The target was succinate dehydrogenase assembly factor 1, mitochondrial, from Saccharomyces cerevisiae: MPKRLSGLQKEVLHLYRASIRTAHTKPKENQVNFVNYIHEEFGKYRNLPRKDFTTIEHLLRVGNKKIATFSHPELTNIH

The starting binder was a nanobody, numbered sequentially along its chain: QVQLVESGGGMVQPGGSLRLSCAASGFNIRYNGMSWVRRAPGKGPEWVSYIHDILDIIDYADSVKGRFTISRDNAKNTLYLQMNSLKPEDTALYYCARDDVDYDDDTYDIWGQGTQVTVSS

All structures and binding effects described here were computed, not measured.

Round 1 combined V101D and Y103E in CDR3 and was predicted to bind slightly worse than the starting design, which remained the running best. Binder Val101 had packed against target Ile20 and made a backbone hydrogen bond to Arg21. In a shifted pose, Asp101 lay against target Leu5 and Leu13, while position 103 stayed peripheral. Replacing a nonpolar contact with a charge may have caused the loss.

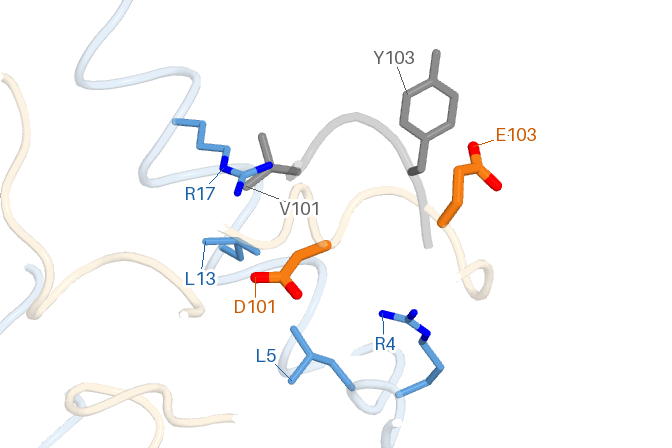
V101D and Y103E near target Arg4, Leu5, Leu13 and Arg17, with the old binder laid onto the new pose, old side chains gray, new ones orange and target residues blue. Here and below, any dashes link polar atoms that lie close in one sampled model; only those that persist from model to model count as bonds in the text.

In round 2, the CDR2 mutations H52E and D56G were predicted to impair binding and were dropped. Binder His52 had rested on target Tyr16, and binder Asp56 on target Arg46. The variant could not be placed reliably, but a plausible problem was glutamate, which is costly to strip of water beside an aromatic ring.

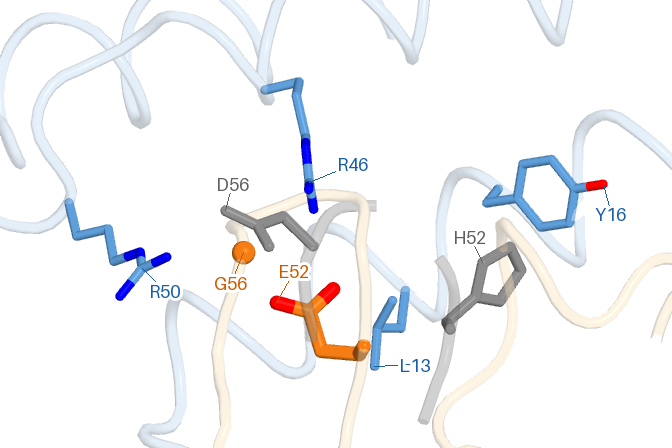
H52E and D56G with target Leu13, Tyr16, Arg46 and Arg50.

Round 3 tried D56E and D99Y, and predicted binding was greatly reduced. No dependable pose emerged. Glutamate preserved the charge that had sat beside target Arg46, whereas tyrosine could not reproduce the salt bridge from binder Asp99, in CDR3, to target Arg17. That made D99Y the likelier cause, although neither mutation was tested alone.

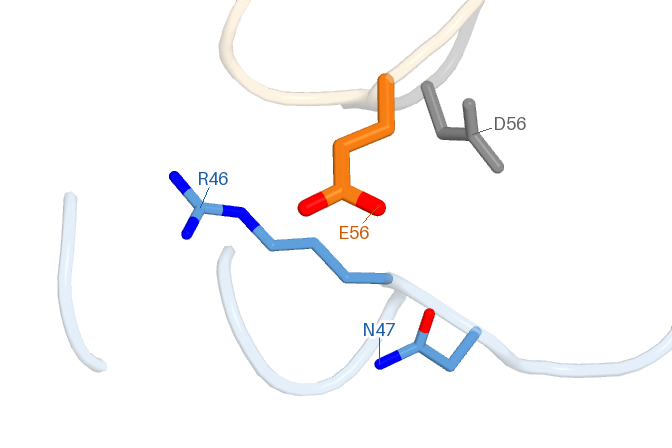
D56E beside target Arg46 and Asn47.

Round 4 paired I54L with V101Q and was predicted to be neutral, so neither was kept. In CDR2, Leu54 touched target Tyr16 and His39 where isoleucine had touched Phe42. Binder Gln101 met target Tyr16 in place of Ile20 and Arg21, and binder Asp104 lost its hold on target His14, Arg17 and Arg21. A gain in one loop may have offset a loss in the other.

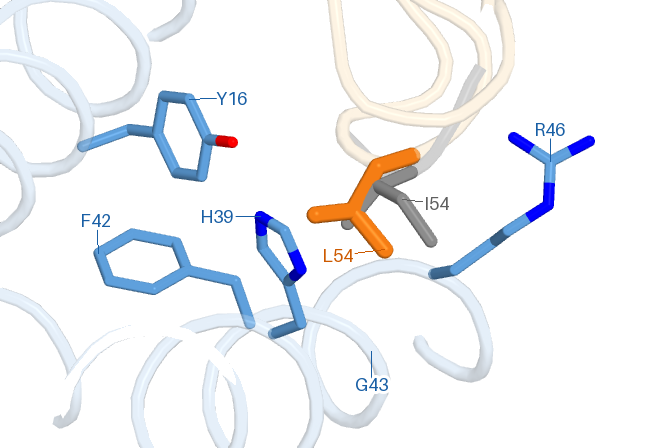
I54L among target Tyr16, His39, Phe42, Gly43 and Arg46.

Y50W and D104Y, in round 5, were predicted to destabilize the complex. Binder Tyr50 had only grazed target Leu13 and Arg17, but binder Asp104 had supplied packing against target His14, a backbone hydrogen bond to Arg17 and a salt bridge to Arg21. The new pose was uncertain, though losing that charge pair offered a reasonable explanation.

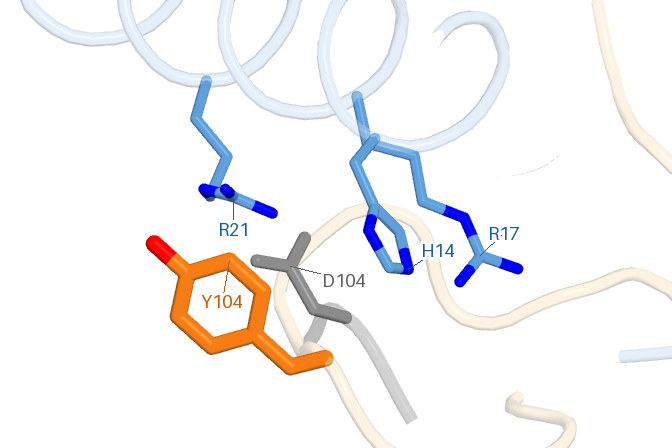
D104Y with target His14, Arg17 and Arg21.

Round 6 brought H52E together with I54Q, a combination predicted to be deleterious. Binder His52 and Ile54 had leaned on target Tyr16 and Phe42, respectively. There was no trustworthy pose to inspect, but strongly polar replacements probably suited those aromatic surfaces poorly.

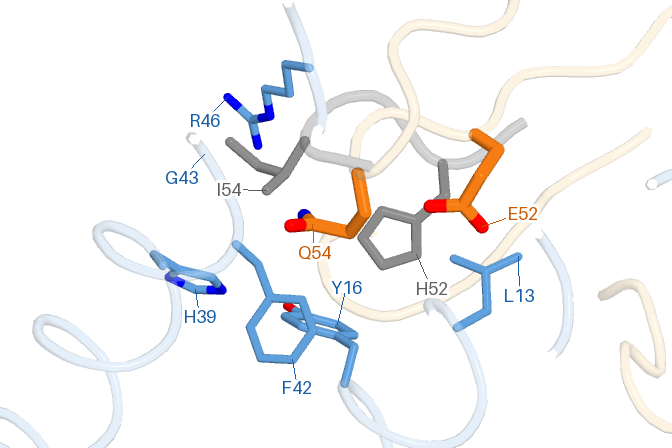
H52E and I54Q near target Leu13, Tyr16, His39 and Phe42.

Round 7 introduced Y31M in CDR1 and D56L in CDR2, and the variant was predicted to bind worse. Binder Met31 preserved tyrosine's contacts with target Tyr16 and His39 and added a backbone hydrogen bond to His39. Binder Leu56 stayed against target Arg46 and gained a backbone hydrogen bond to Arg50. These contacts did not explain the decline.

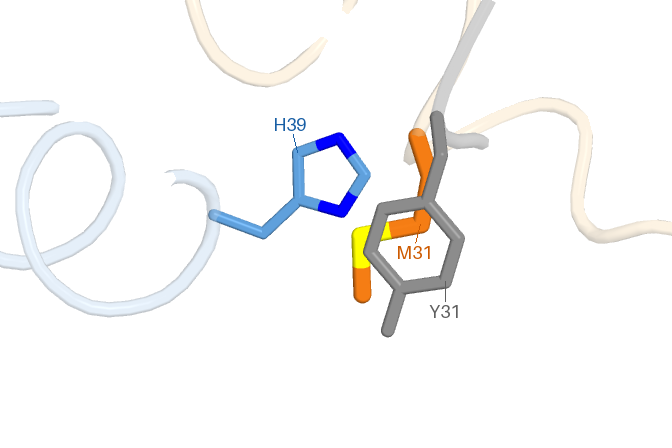
Y31M beside target His39.

With H52W and L55I in round 8, predicted binding was reduced. Binder Leu55 had nestled among target Leu13, Tyr16 and Phe42, sharing Tyr16 with binder His52. The variant's placement was unresolved. Tryptophan's bulk or isoleucine's branch near the backbone could have spoiled the fit, even though both are hydrophobic.

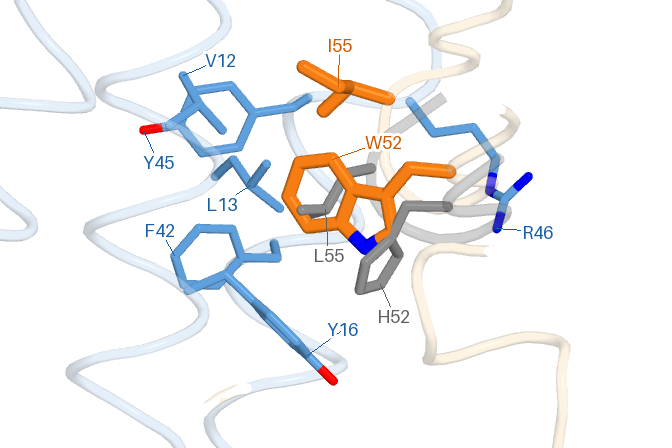
H52W and L55I with target Val12, Leu13, Tyr16, Phe42 and Tyr45.

Round 9 tested V101I and D102Y, and predicted binding was essentially unchanged. Binder Ile101 kept valine's contacts and also packed against target Arg17 and Arg21. Where Asp102 had scarcely reached target Arg21, Tyr102 lay against it and hydrogen bonded to target His24. The extra contacts brought no clear advantage, and the starting design was still the running best.

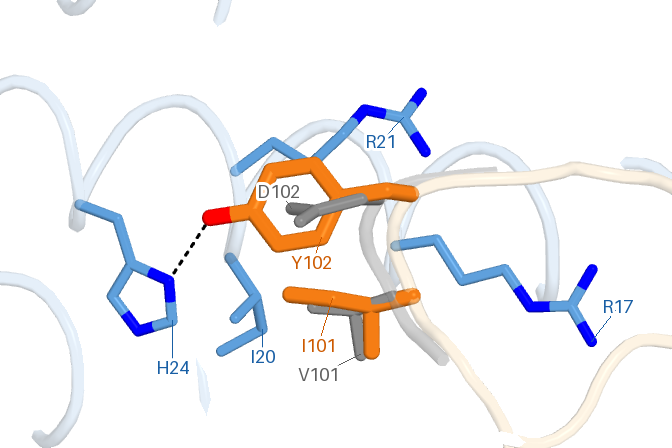
V101I and D102Y along target Arg17, Ile20, Arg21 and His24.

Round 10 combined I54L with D102Y and was predicted to improve binding greatly, making it the new running best. Binder Leu54 retained isoleucine's contact with target Phe42 and added Tyr16 and His39. Binder Tyr102 replaced a marginal contact with packing against target Arg21 and His24, plus a hydrogen bond to His24. Binder Val101 also gained contact with target Arg17.

Each mutation had appeared earlier in a neutral pair, so context mattered. Leucine, branching farther from the backbone, seemed to span the aromatic patch better, a benefit that V101Q may have masked in round 4.

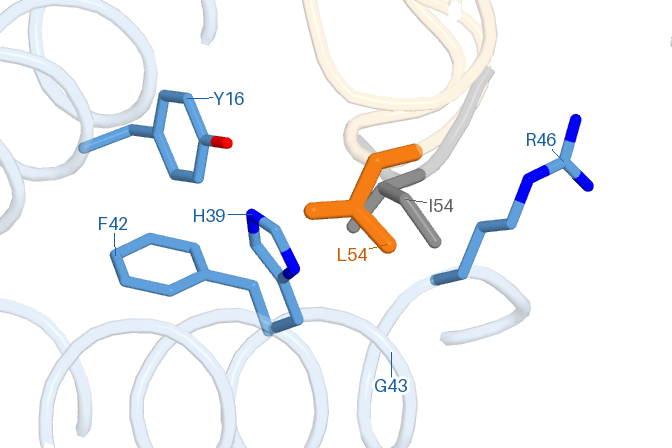
I54L with target Tyr16, His39, Phe42, Gly43 and Arg46.

Round 11 added H52L, D56G and D99Y to that design and was predicted to destabilize the complex severely. The pose shifted, with binder Leu52 touching target Leu13 instead of Tyr16. Glycine gave up the salt bridges that Asp56 made to target Arg46 and Arg50 in the running best, and Tyr99 traded the bridge to target Arg17 for contact with Leu5. As in round 3, suspicion fell on the loss of binder Asp99.

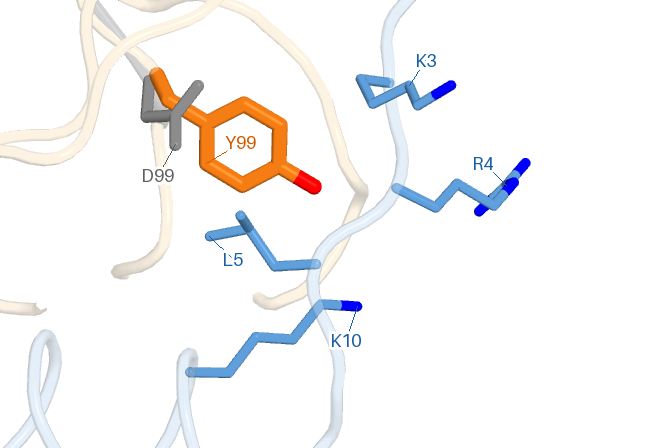
D99Y near target Lys3, Arg4, Leu5 and Lys10, with the old binder laid onto the new pose.

In round 12, H52I, D56G and V101I were together predicted to be beneficial, and all three joined the running best. Binder Ile52 reached target Leu13 as well as Tyr16. Gly56 lost aspartate's salt bridges but kept a backbone hydrogen bond to target Arg50, and Ile101 had the same partners as valine. Nearby, binder Leu54 gained target Gly43, and binder Leu55 and Ile57 gained target Tyr45, although binder Tyr102 lost its packing against target His24.

Better nonpolar packing across CDR2 may have supplied the gain. No single mutation could take the credit, but the charge at position 56 was evidently dispensable here.

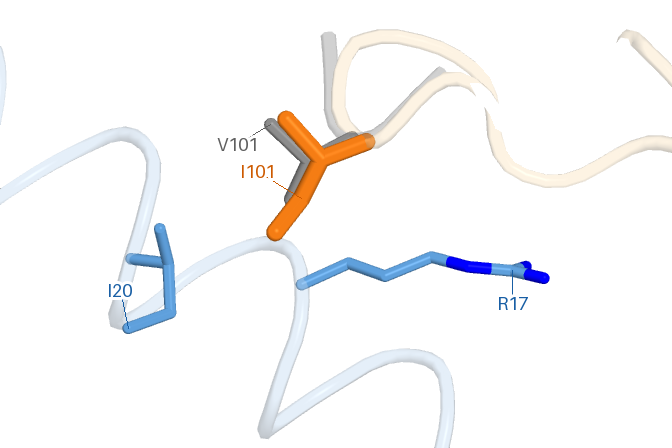
V101I beside target Arg17 and Ile20.

Round 13 made L54F, L55W and D59Q in CDR2, and the result was predicted to bind far worse. Binder Phe54 kept target Phe42 and found Val12, but lost Tyr16, His39 and Gly43. Binder Trp55 left the target's aromatic residues for others including Leu5, Gln9 and Leu48, while Gln59 bonded to the backbone of target Pro2 instead of Arg4. The whole pose moved, suggesting that the larger rings did not fit where the leucines had sat.

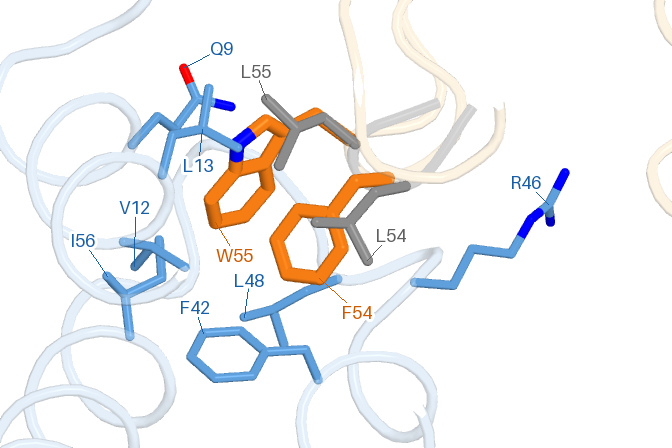
L54F and L55W near target Gln9, Val12, Leu13, Phe42 and Leu48, with the old binder laid onto the new pose.

I57F, Y102W and D106W, in round 14, were predicted to be neutral and were not carried forward. Binder Phe57 kept target Leu5 and exchanged Tyr45 for Gln9 and Val12. Trp102 covered target Arg21 and His24 without tyrosine's hydrogen bond, and Trp106 packed against target Met1, Pro2 and Leu13, where aspartate had made little contact. Losses elsewhere, including binder Leu55 against target Tyr16, may have cancelled the added packing.

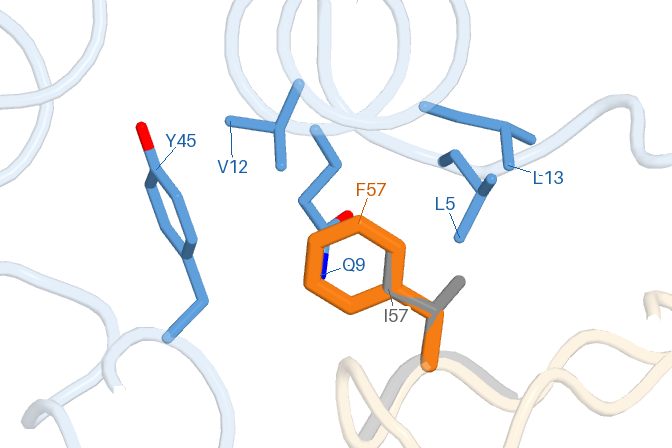
I57F among target Leu5, Gln9, Val12, Leu13 and Tyr45.

Round 15 tried L54Y with D104Q and was predicted to impair binding severely. No reliable pose was found. Tyrosine may have crowded the site of binder Leu54 between target Tyr16, His39, Phe42 and Gly43. Glutamine, meanwhile, removed the charge with which binder Asp104 had bridged target Arg17 and Arg21. Either change could have accounted for the loss.

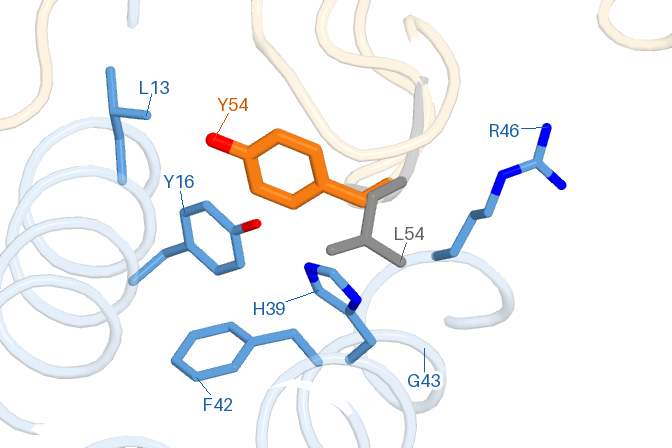
L54Y with target Tyr16, His39, Phe42 and Gly43.

For round 16, L54W, L55F and D106L were predicted to be strongly deleterious, and the binder's position was left in doubt. Binder Asp106 had merely brushed target Met1 and Pro2, whereas the two leucines had covered a broad patch including target Tyr16 and Phe42. Excess bulk at positions 54 and 55 again seemed the likeliest cause.

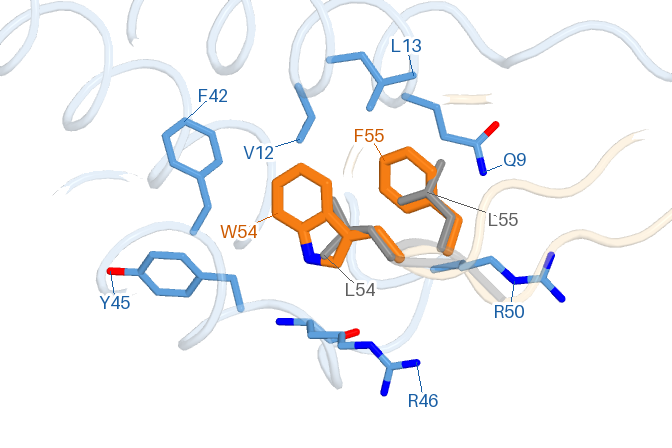
L54W and L55F near target Val12, Leu13, Phe42 and Tyr45, with the old binder laid onto the new pose.

Round 17 paired L54I with I101D, and predicted binding was reduced. Binder Ile54 held on to target Tyr16 and Gly43 but lost His39 and Phe42. Binder Asp101 stayed with target Arg21 but no longer packed against Arg17 or Ile20, and it formed no salt bridge despite the neighbouring arginines. Thinner nonpolar packing at both sites was a plausible reason, and the running best stood.

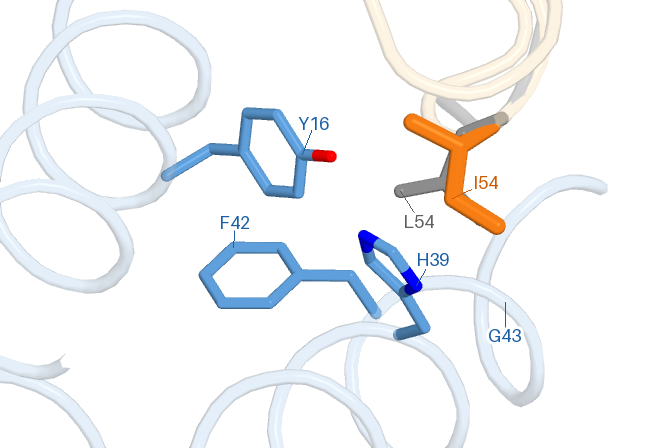
L54I among target Tyr16, His39, Phe42 and Gly43.

Round 18 introduced M34I and I57Y, which were predicted to stabilize the complex and were kept. Binder Tyr57 lay against target Leu5, Gln9 and Val12, where isoleucine had met Leu5 and Tyr45. Binder Asp106 gained a salt bridge to target Lys3, while binder Leu55 lost target Tyr16 and Gly56 lost its bond to target Arg50. Position 34, in CDR1, had no consistent target contact before or after.

Tyrosine may have suited this partly polar surface. However, phenylalanine had reached the same residues in the neutral round 14, so an indirect contribution from M34I remained possible.

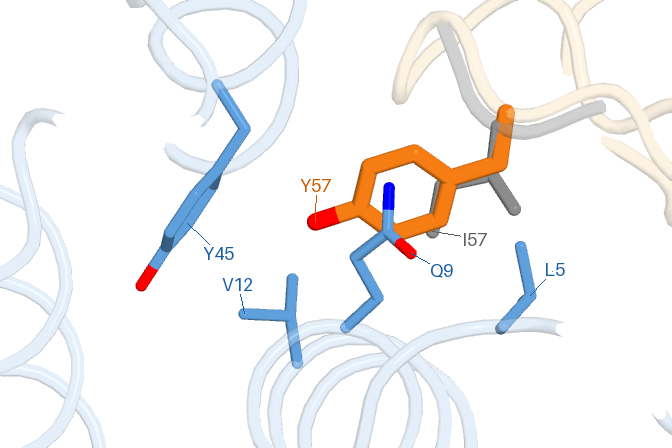
I57Y with target Leu5, Gln9, Val12 and Tyr45.

The round 18 design was the best overall and was predicted to bind far better than the start. It carried M34I, H52I, I54L, D56G, I57Y, V101I and D102Y: QVQLVESGGGMVQPGGSLRLSCAASGFNIRYNGISWVRRAPGKGPEWVSYIIDLLGYIDYADSVKGRFTISRDNAKNTLYLQMNSLKPEDTALYYCARDDIYYDDDTYDIWGQGTQVTVSS

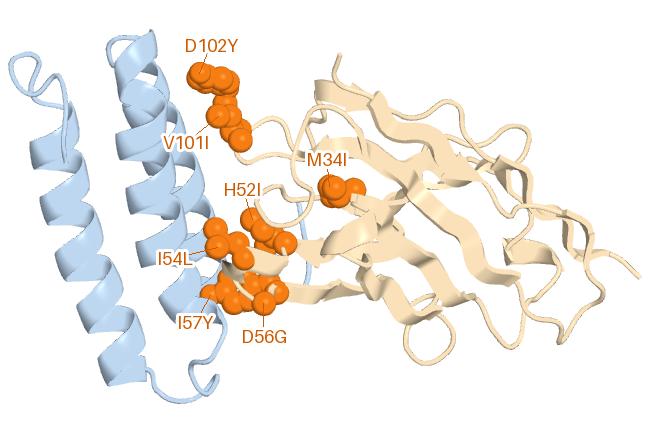
The final complex, with the target pale blue, the binder pale orange and side chains that differ from the start as orange spheres.

Taken together, the predictions favored a CDR2 with medium-sized aliphatic side chains against the target's helices. Binder Ile52 met target Leu13 and Tyr16, binder Leu54 spanned target Tyr16, His39, Phe42 and Gly43, and binder Leu55 covered target Val12, Leu13, Phe42 and Tyr45. Alongside them, binder Tyr31 engaged target Tyr16 and His39, and valine or isoleucine at binder position 101 covered target Ile20. New aromatic rings were accommodated outside this core, at binder positions 57 and 102, the latter offering a tyrosine hydrogen bond to target His24.

The predictions also favored acidic partners for the target's basic residues: binder Asp53 with Arg46, Asp99 with Arg17, Asp62 with Arg4 and Asp106 with Lys3. Binder Asp104 appeared worth keeping too, although in the final model it only packed against target His14. Because mutations always came in groups, these preferences were inferences. On that basis, the binder changes to avoid were aromatic bulk at 54 and 55, glutamate or tryptophan at 52, glutamine at 54, aspartate at 101, and removal of the negative charge at 99 or 104.